Student: What surface of the target does this binder cover?

Tutor: It covers an acidic loop and a neighbouring hydrophobic patch, formed by a helix and loops, on a RING-type E3 ubiquitin transferase from Oryza. Structures and binding outcomes here are computer predictions, not measurements.

Student: The target sequence is: MGVARLDADDAYRDGGFGAVPATSEAIAGLREARLDDEAMIREEECAVCMEDFEAGDKLRAMPCSHCFHERCIFDWLRVSGICPLCRHRLPTEQS

The starting antibody Fv is: VH: EVQLQQSGPELVKPGASVKISCKASGYTNLNKRLNWMKQSPEKSLEWIGEIRVPTGEVTDNQKFKAKATLTVDKSSSTAYMQLKSLTSEDSAVYYCARRRMDYWGQGTSVTVSS VL: DIVLTQSPASLAVSLGQRATISCRASESVEGFGFSRVQWYQQKPGQPPKVLIYANIILASGVPARFSGSGSGTDFSLNIHPVEEDDIAMYFCQQNKSGITTFGGGTKLEIK

Folding the sequences together gives this model.
Amino acid sequence: MGVARLDADDAYRDGGFGAVPATSEAIAGLREARLDDEAMIREEECAVCMEDFEAGDKLRAMPCSHCFHERCIFDWLRVSGICPLCRHRLPTEQS
Amino acid sequence: EVQLQQSGPELVKPGASVKISCKASGYTNLNKRLNWMKQSPEKSLEWIGEIRVPTGEVTDNQKFKAKATLTVDKSSSTAYMQLKSLTSEDSAVYYCARRRMDYWGQGTSVTVSS
Amino acid sequence: DIVLTQSPASLAVSLGQRATISCRASESVEGFGFSRVQWYQQKPGQPPKVLIYANIILASGVPARFSGSGSGTDFSLNIHPVEEDDIAMYFCQQNKSGITTFGGGTKLEIK
Repeated sequence: MGVARLDADDAYRDGGFGAVPATSEAIAGLREARLDDEAMIREEECAVCMEDFEAGDKLRAMPCSHCFHERCIFDWLRVSGICPLCRHRLPTEQS
Repeated sequence: EVQLQQSGPELVKPGASVKISCKASGYTNLNKRLNWMKQSPEKSLEWIGEIRVPTGEVTDNQKFKAKATLTVDKSSSTAYMQLKSLTSEDSAVYYCARRRMDYWGQGTSVTVSS
Repeated sequence: DIVLTQSPASLAVSLGQRATISCRASESVEGFGFSRVQWYQQKPGQPPKVLIYANIILASGVPARFSGSGSGTDFSLNIHPVEEDDIAMYFCQQNKSGITTFGGGTKLEIK
């Protein structure tokens, strides 16, 4: 289990990269972005859902500056606390 | 809910061509990528290619480059796939689906027989 | 092209038990921080239905008894507990570089 009751191996045994969720605070604190407000957004699509970004979409930027649809990155970070594009790590529930 | 409506089944002779359509029903904004798949009777799925609807730009699987031509008619919100020089190996169910593949057409059965 | 090999080709499982379907890629399908691997369910006469995308994310409306896992070249779909409604074909799919390939499929039956 680990520590107290959580064993690190047990907590992350399901076999996926970044299988530890980010904290609720780190998720909620992601910077808001919009395609039509962000001239420097480099991605053409959300890496999580694979759909193109469209004007009016609500986006969030990771600290590494990669952008995603808000719902997509929130759903991802509740499962895996790393950036889908570059593996930048947010604070995770393990801590 | 978005639905992709495909044209009906085709029974054709070897050497012929067919053109399969895929039209969004209840989904009027075809500004995304559309994918085509082949499912042969032995059940294996194969990706044929993707067309970017706003531009007509195609990314295809080299295996199907001489067999299939993907196009789109923006005014009718309809994508097309033409299969040419048909042989019995082309008998399959063909699907369109958007890039995320969460919405698939109902499938179009093509049967090539002499 | 990246070849996906599913095993087993056919699987019979008792109601309430665990079904595990394996998908092995001929080369790594990891792009950046995750693997672009999807899992589909297909019932006779119907198009495939996505269950899992981005390797581990449940698609909308899919019960939590489905889960995806794995990395690199080895991926699995787990169904626990298996229900009668789960009788279907299951496919894995990858699109790491924009070129899509599918696994050969696994038929799930209830014994």

How do they meet?

Tutor: Binder residues carry HC for heavy chain or LC for light chain, numbered sequentially along each; unlabelled residues are the target's. HC Lys32 and several HC arginines pair with Glu45, Glu51, Asp52 and Glu54. The LC covers Val48, Met50, Trp76, Val79, Pro84 and Leu85, and LC Arg36 also pairs with Glu45.

Student: Would HC Arg100 to Tyr make the complex more or less stable?

Tutor: Less stable, by prediction, so the starting design remains the running best. The arginine rests against Cys49 and Glu51. The variant cannot be placed reliably, leaving the cause unclear.

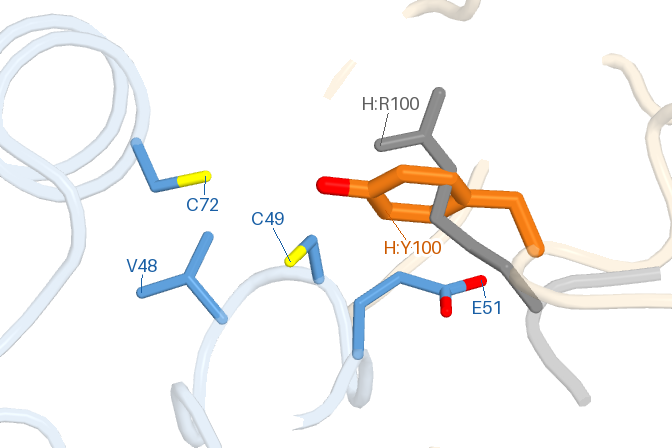
HC Arg100 to Tyr is overlaid on the earlier pose, with the old side chain gray, the new one orange and target Val48, Cys49 and Glu51 blue. These views use one predicted model apiece and draw its polar contacts as dashes; the text goes by what most predictions agree on, which may be fewer bonds.

Student: HC Arg52 to Tyr, HC Arg100 to Tyr and LC Tyr53 to Phe: keep or toss?

Tutor: Toss; predicted binding is far worse. The original residues respectively pair with Asp52, touch Cys49 and Glu51, and lie against Val48. Removing a salt bridge may contribute, but there is no trustworthy new structure to check.

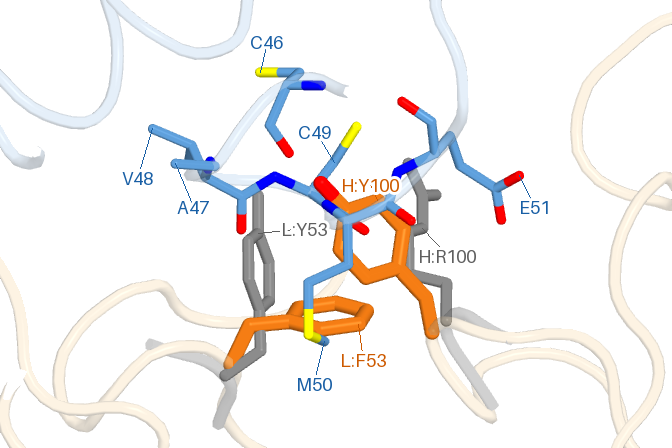
HC Arg100 to Tyr and LC Tyr53 to Phe are overlaid on the earlier pose near target Val48, Cys49 and Glu51.

Student: Does LC Phe34 to Ile with LC Ala54 to Val gain or lose affinity?

Tutor: It gains greatly in predicted affinity and becomes the running best. LC Ile34 gives up the ring's contact with Ala47, keeps Trp76 and Pro84, and adds a backbone hydrogen bond to Pro84. LC Val54 sits against Trp76, which alanine only grazed. Branched aliphatic groups may fit this patch better, though neither substitution can take sole credit.

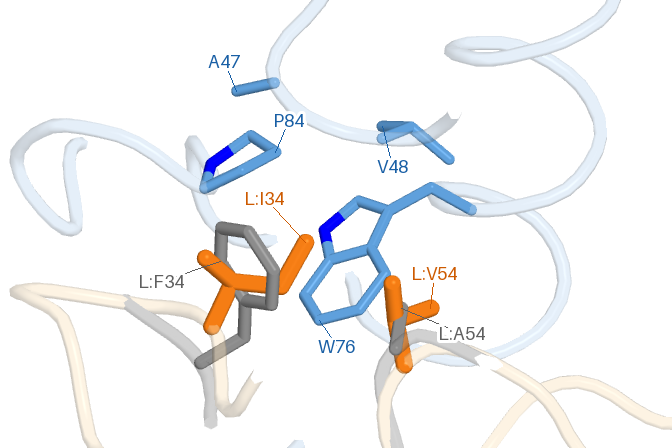
LC Phe34 to Ile and LC Ala54 to Val appear with target Ala47, Val48, Trp76 and Pro84.

Student: Should I prioritize LC Arg36 to Met?

Tutor: No, expected binding falls sharply. Both side chains touch Met50, the arginine's only steady contact in this running best. The binder shifts, and HC Arg33 pairs with Glu45. Losing positive charge near the acidic loop is a plausible cause.

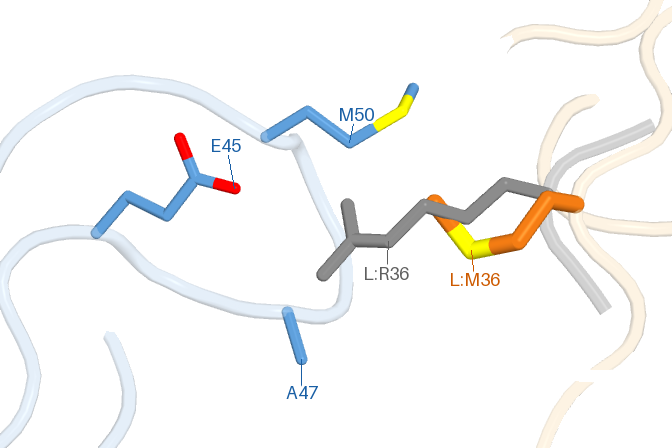
LC Arg36 to Met appears with target Glu45, Ala47 and Met50.

Student: How would HC Thr28 to Ser, HC Met101 to Arg and LC Ile57 to Leu affect the complex's stability?

Tutor: It is modelled as more stable, and all three carry forward. Neither HC position holds a steady target contact before or after. LC Leu57 keeps Trp76 and adds Val79, while HC Asn31 now meets Glu54. Broader coverage of the helix may help, but this step does not isolate it.

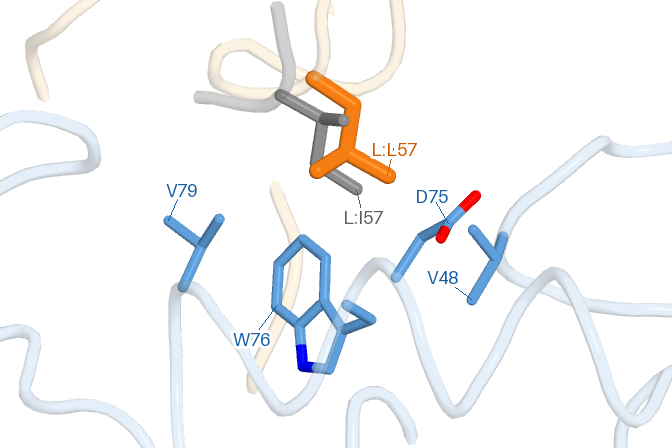
LC Ile57 to Leu appears with target Asp75, Trp76 and Val79.

Student: Do I keep or toss LC Phe32 to Leu, LC Gly33 to His and LC Arg36 to His?

Tutor: Toss them; computed binding worsens. LC Leu32 retains Leu85 but loses Cys86 and the hydrogen bond to Arg87. LC His33 preserves the backbone bond to Pro84 and adds Ile82 and Cys86. LC His36 stays on Met50 but trades the Glu45 salt bridge, present in the running best, for a hydrogen bond to Ala47's backbone. The additions apparently fail to offset the losses.

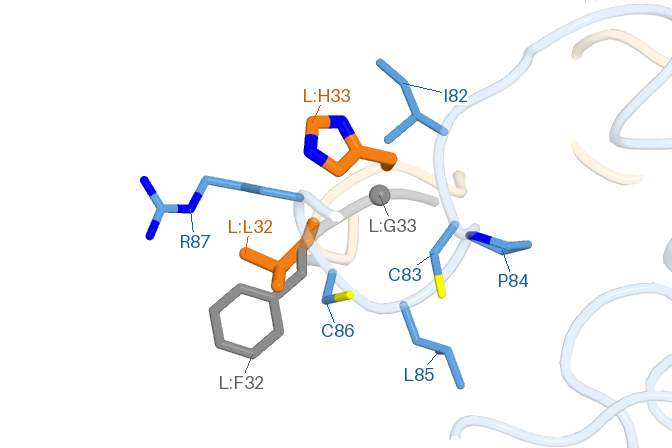
LC Gly33 to His and LC Phe32 to Leu appear with the target segment from Ile82 to Arg87.

Student: Is affinity gained or lost with LC Arg36 to Leu?

Tutor: A large loss is predicted. Arginine holds Glu45 and Met50, whereas leucine holds nothing steadily. The binder moves, parting LC Phe32 from Cys86 and LC Tyr53 from Val48. This site seems to need arginine's combination of reach and charge.

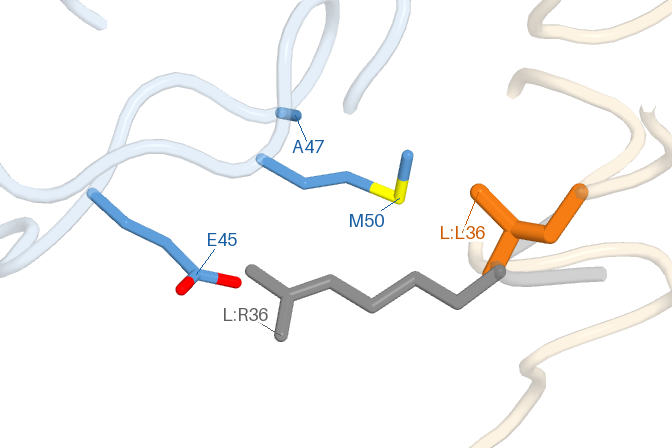
LC Arg36 to Leu appears with target Glu45, Ala47 and Met50.

Student: Does HC Arg100 to Phe deserve priority?

Tutor: Not particularly; predicted binding is about unchanged, so the running best stands. Contacts with Cys49 and Glu51, including a backbone hydrogen bond, give way to packing against Met50, which LC Val54 also reaches. The exchange looks roughly even.

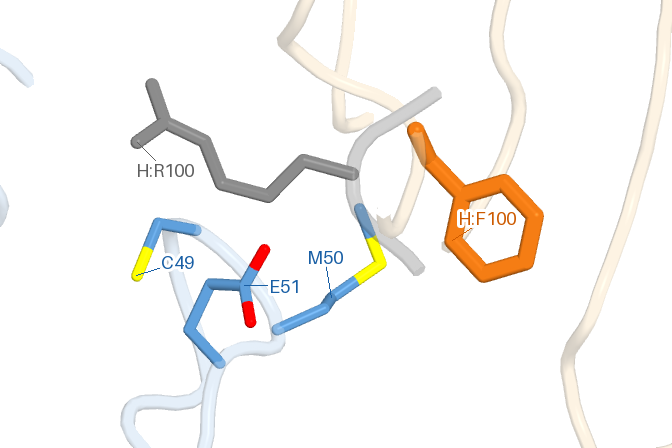
HC Arg100 to Phe appears with target Cys49, Met50 and Glu51.

Student: With LC Gly33 to Leu, LC Tyr53 to Phe and LC Ile56 to Asn, is the complex more or less stable?

Tutor: Far less stable, as modelled. LC Leu33 touches Leu85 instead of bonding to Pro84, LC Phe53 loses Val48, and LC Asn56 leaves Trp76 and Val79, merely brushing Arg5 as the binder shifts. A polar amide probably suits that hydrophobic surface poorly, though any of the three could be responsible.

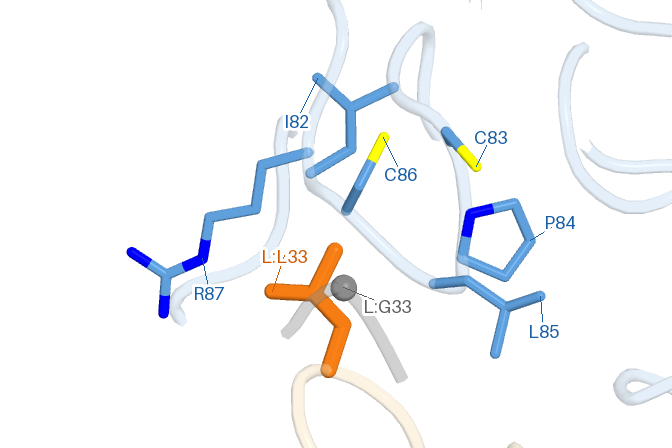
LC Gly33 to Leu appears with target Pro84, Leu85 and Arg87.

Student: LC Val54 to Tyr with LC Ile56 to Leu: keep or toss?

Tutor: Toss; expected binding is much worse. Both original residues lean on Trp76, and LC Ile56 also on Val79. Tyrosine might crowd this spot, but the variant's placement is too uncertain to tell.

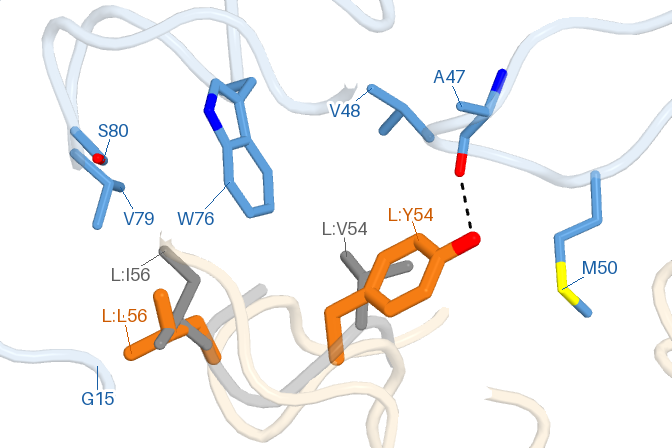
LC Val54 to Tyr and LC Ile56 to Leu are overlaid on the earlier pose near target Val48, Trp76 and Val79.

Student: Does LC Leu57 to Phe lose or gain affinity against the running best?

Tutor: It loses heavily in predicted affinity. The ring keeps Trp76 and Val79 and adds Asp75, but the binder repositions. Despite new contacts elsewhere, HC Lys32 loses its Glu54 salt bridge and LC Phe32 its bond to Arg87. Extra bulk here may disturb distant interactions.

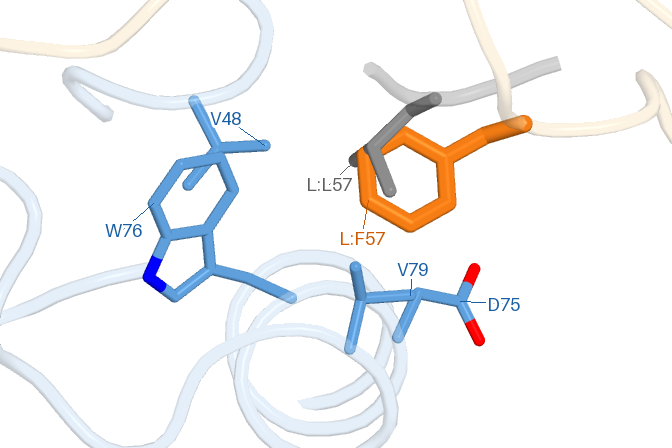
LC Leu57 to Phe appears with target Asp75, Trp76 and Val79.

Student: When choosing binders to make, should I prioritize HC Arg100 to Gly?

Tutor: Yes, computed binding rises, making this the running best. Glycine only skims Cys49 and Met50, giving up arginine's hold on Glu51. However, HC Lys32 now lies against Glu51 and the HC Arg99 backbone bonds to it. Glycine may let its neighbours settle, outweighing lost packing at Glu54 and Cys86 and the approach of negative HC Asp102 to Glu51.

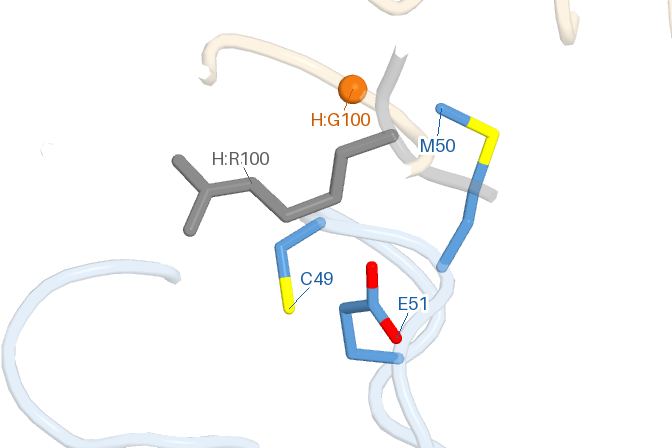
HC Arg100 to Gly appears with target Cys49, Met50 and Glu51.

Student: Would LC Gly33 to Glu with LC Arg36 to Leu stabilize or destabilize the complex?

Tutor: Strong destabilization is predicted. LC Glu33 keeps the Pro84 backbone bond, adds packing and forms a salt bridge with Arg87. LC Leu36 loses Glu45 and Met50, and the binder shifts. Since that leucine is damaging alone, it may explain this step too.

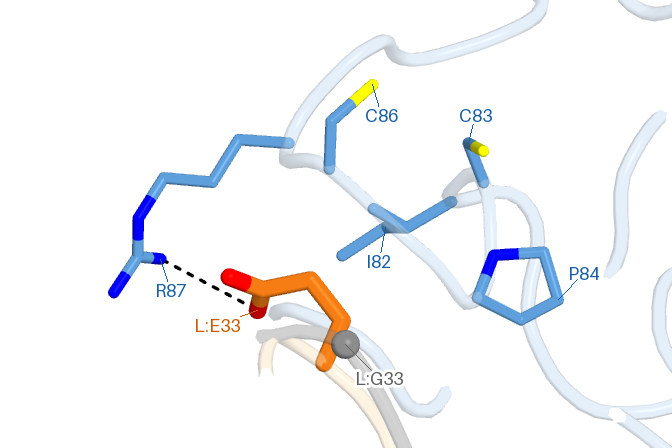
LC Gly33 to Glu appears with target Pro84, Cys86 and Arg87.

Student: Is HC Asn31 to Val with LC Arg36 to Leu one to keep or toss?

Tutor: Toss; modelled binding drops steeply. HC Val31 loses a faint touch on Glu54, and LC Leu36 again releases Glu45 and Met50. The displaced binder gains a salt bridge from HC Arg98 to Glu51 but loses hydrogen bonds to Glu51 and Arg87. The missing arginine is the likelier cause.

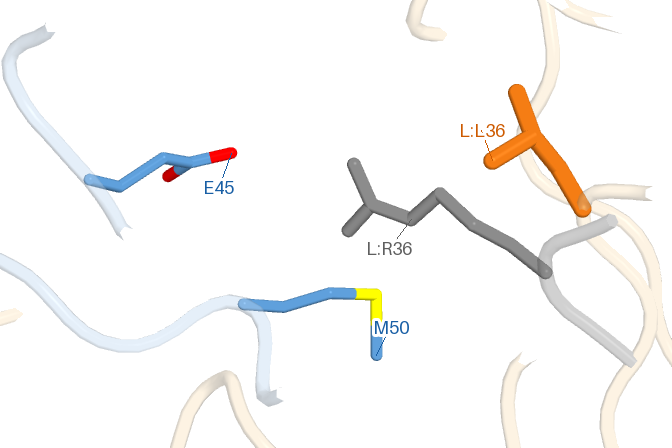
LC Arg36 to Leu appears with target Glu45 and Met50.

Student: Which way does affinity move with LC Ile34 to Leu and LC Leu57 to Asn?

Tutor: Far downward, by prediction. LC Ile34 nestles against Val48, Trp76 and Pro84, and LC Leu57 against Asp75, Trp76 and Val79. Altered shape and polarity could spoil the fit around Trp76, but no dependable structure emerges to show it.

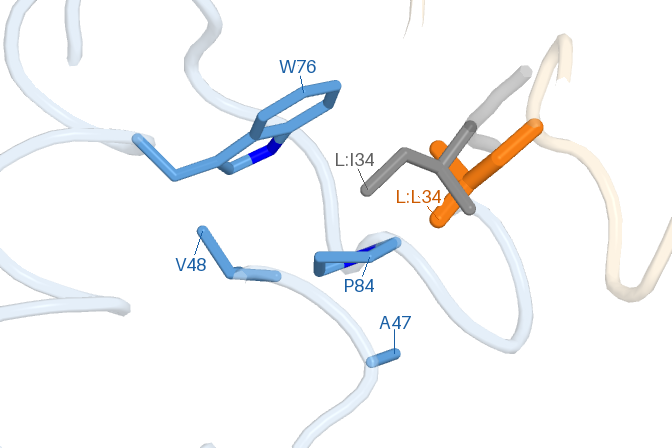
LC Ile34 to Leu is overlaid on the earlier pose near target Val48, Trp76 and Pro84.

Student: Which design is best overall?

Tutor: The one combining HC Thr28 to Ser, HC Arg100 to Gly, HC Met101 to Arg, LC Phe34 to Ile, LC Ala54 to Val and LC Ile57 to Leu. It is predicted to bind far better than the start, with a confidently modelled interface.

Its sequence is: VH: EVQLQQSGPELVKPGASVKISCKASGYSNLNKRLNWMKQSPEKSLEWIGEIRVPTGEVTDNQKFKAKATLTVDKSSSTAYMQLKSLTSEDSAVYYCARRGRDYWGQGTSVTVSS VL: DIVLTQSPASLAVSLGQRATISCRASESVEGFGISRVQWYQQKPGQPPKVLIYVNILLASGVPARFSGSGSGTDFSLNIHPVEEDDIAMYFCQQNKSGITTFGGGTKLEIK

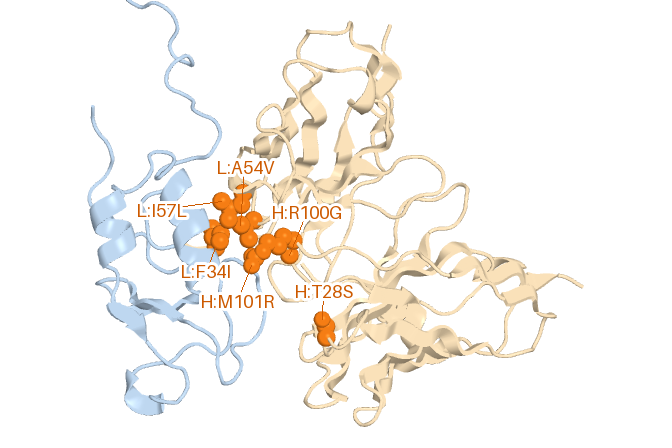
The final complex shows the target in pale blue and the binder in pale orange, with side chains that differ from the start as orange spheres.

Student: What does this target want from a binder?

Tutor: The predictions favor positive side chains along the acidic loop: HC Lys32 at Glu54, HC Arg33 and HC Arg52 at Asp52, and HC Arg99 and LC Arg36 at Glu45 and Met50. Around Trp76 they favor moderately sized aliphatic groups, namely LC Ile34, LC Val54, LC Ile56 and LC Leu57, while LC Phe32 and LC Gly33 supply backbone bonds to Arg87 and Pro84. At HC position 100 glycine does best, although size alone cannot explain why phenylalanine is tolerated and tyrosine is not.

They argue against replacing LC Arg36 or putting phenylalanine at LC position 57. More tentatively, because the substitutions come in groups, they disfavor tyrosine at LC position 54 and asparagine at LC positions 56 and 57.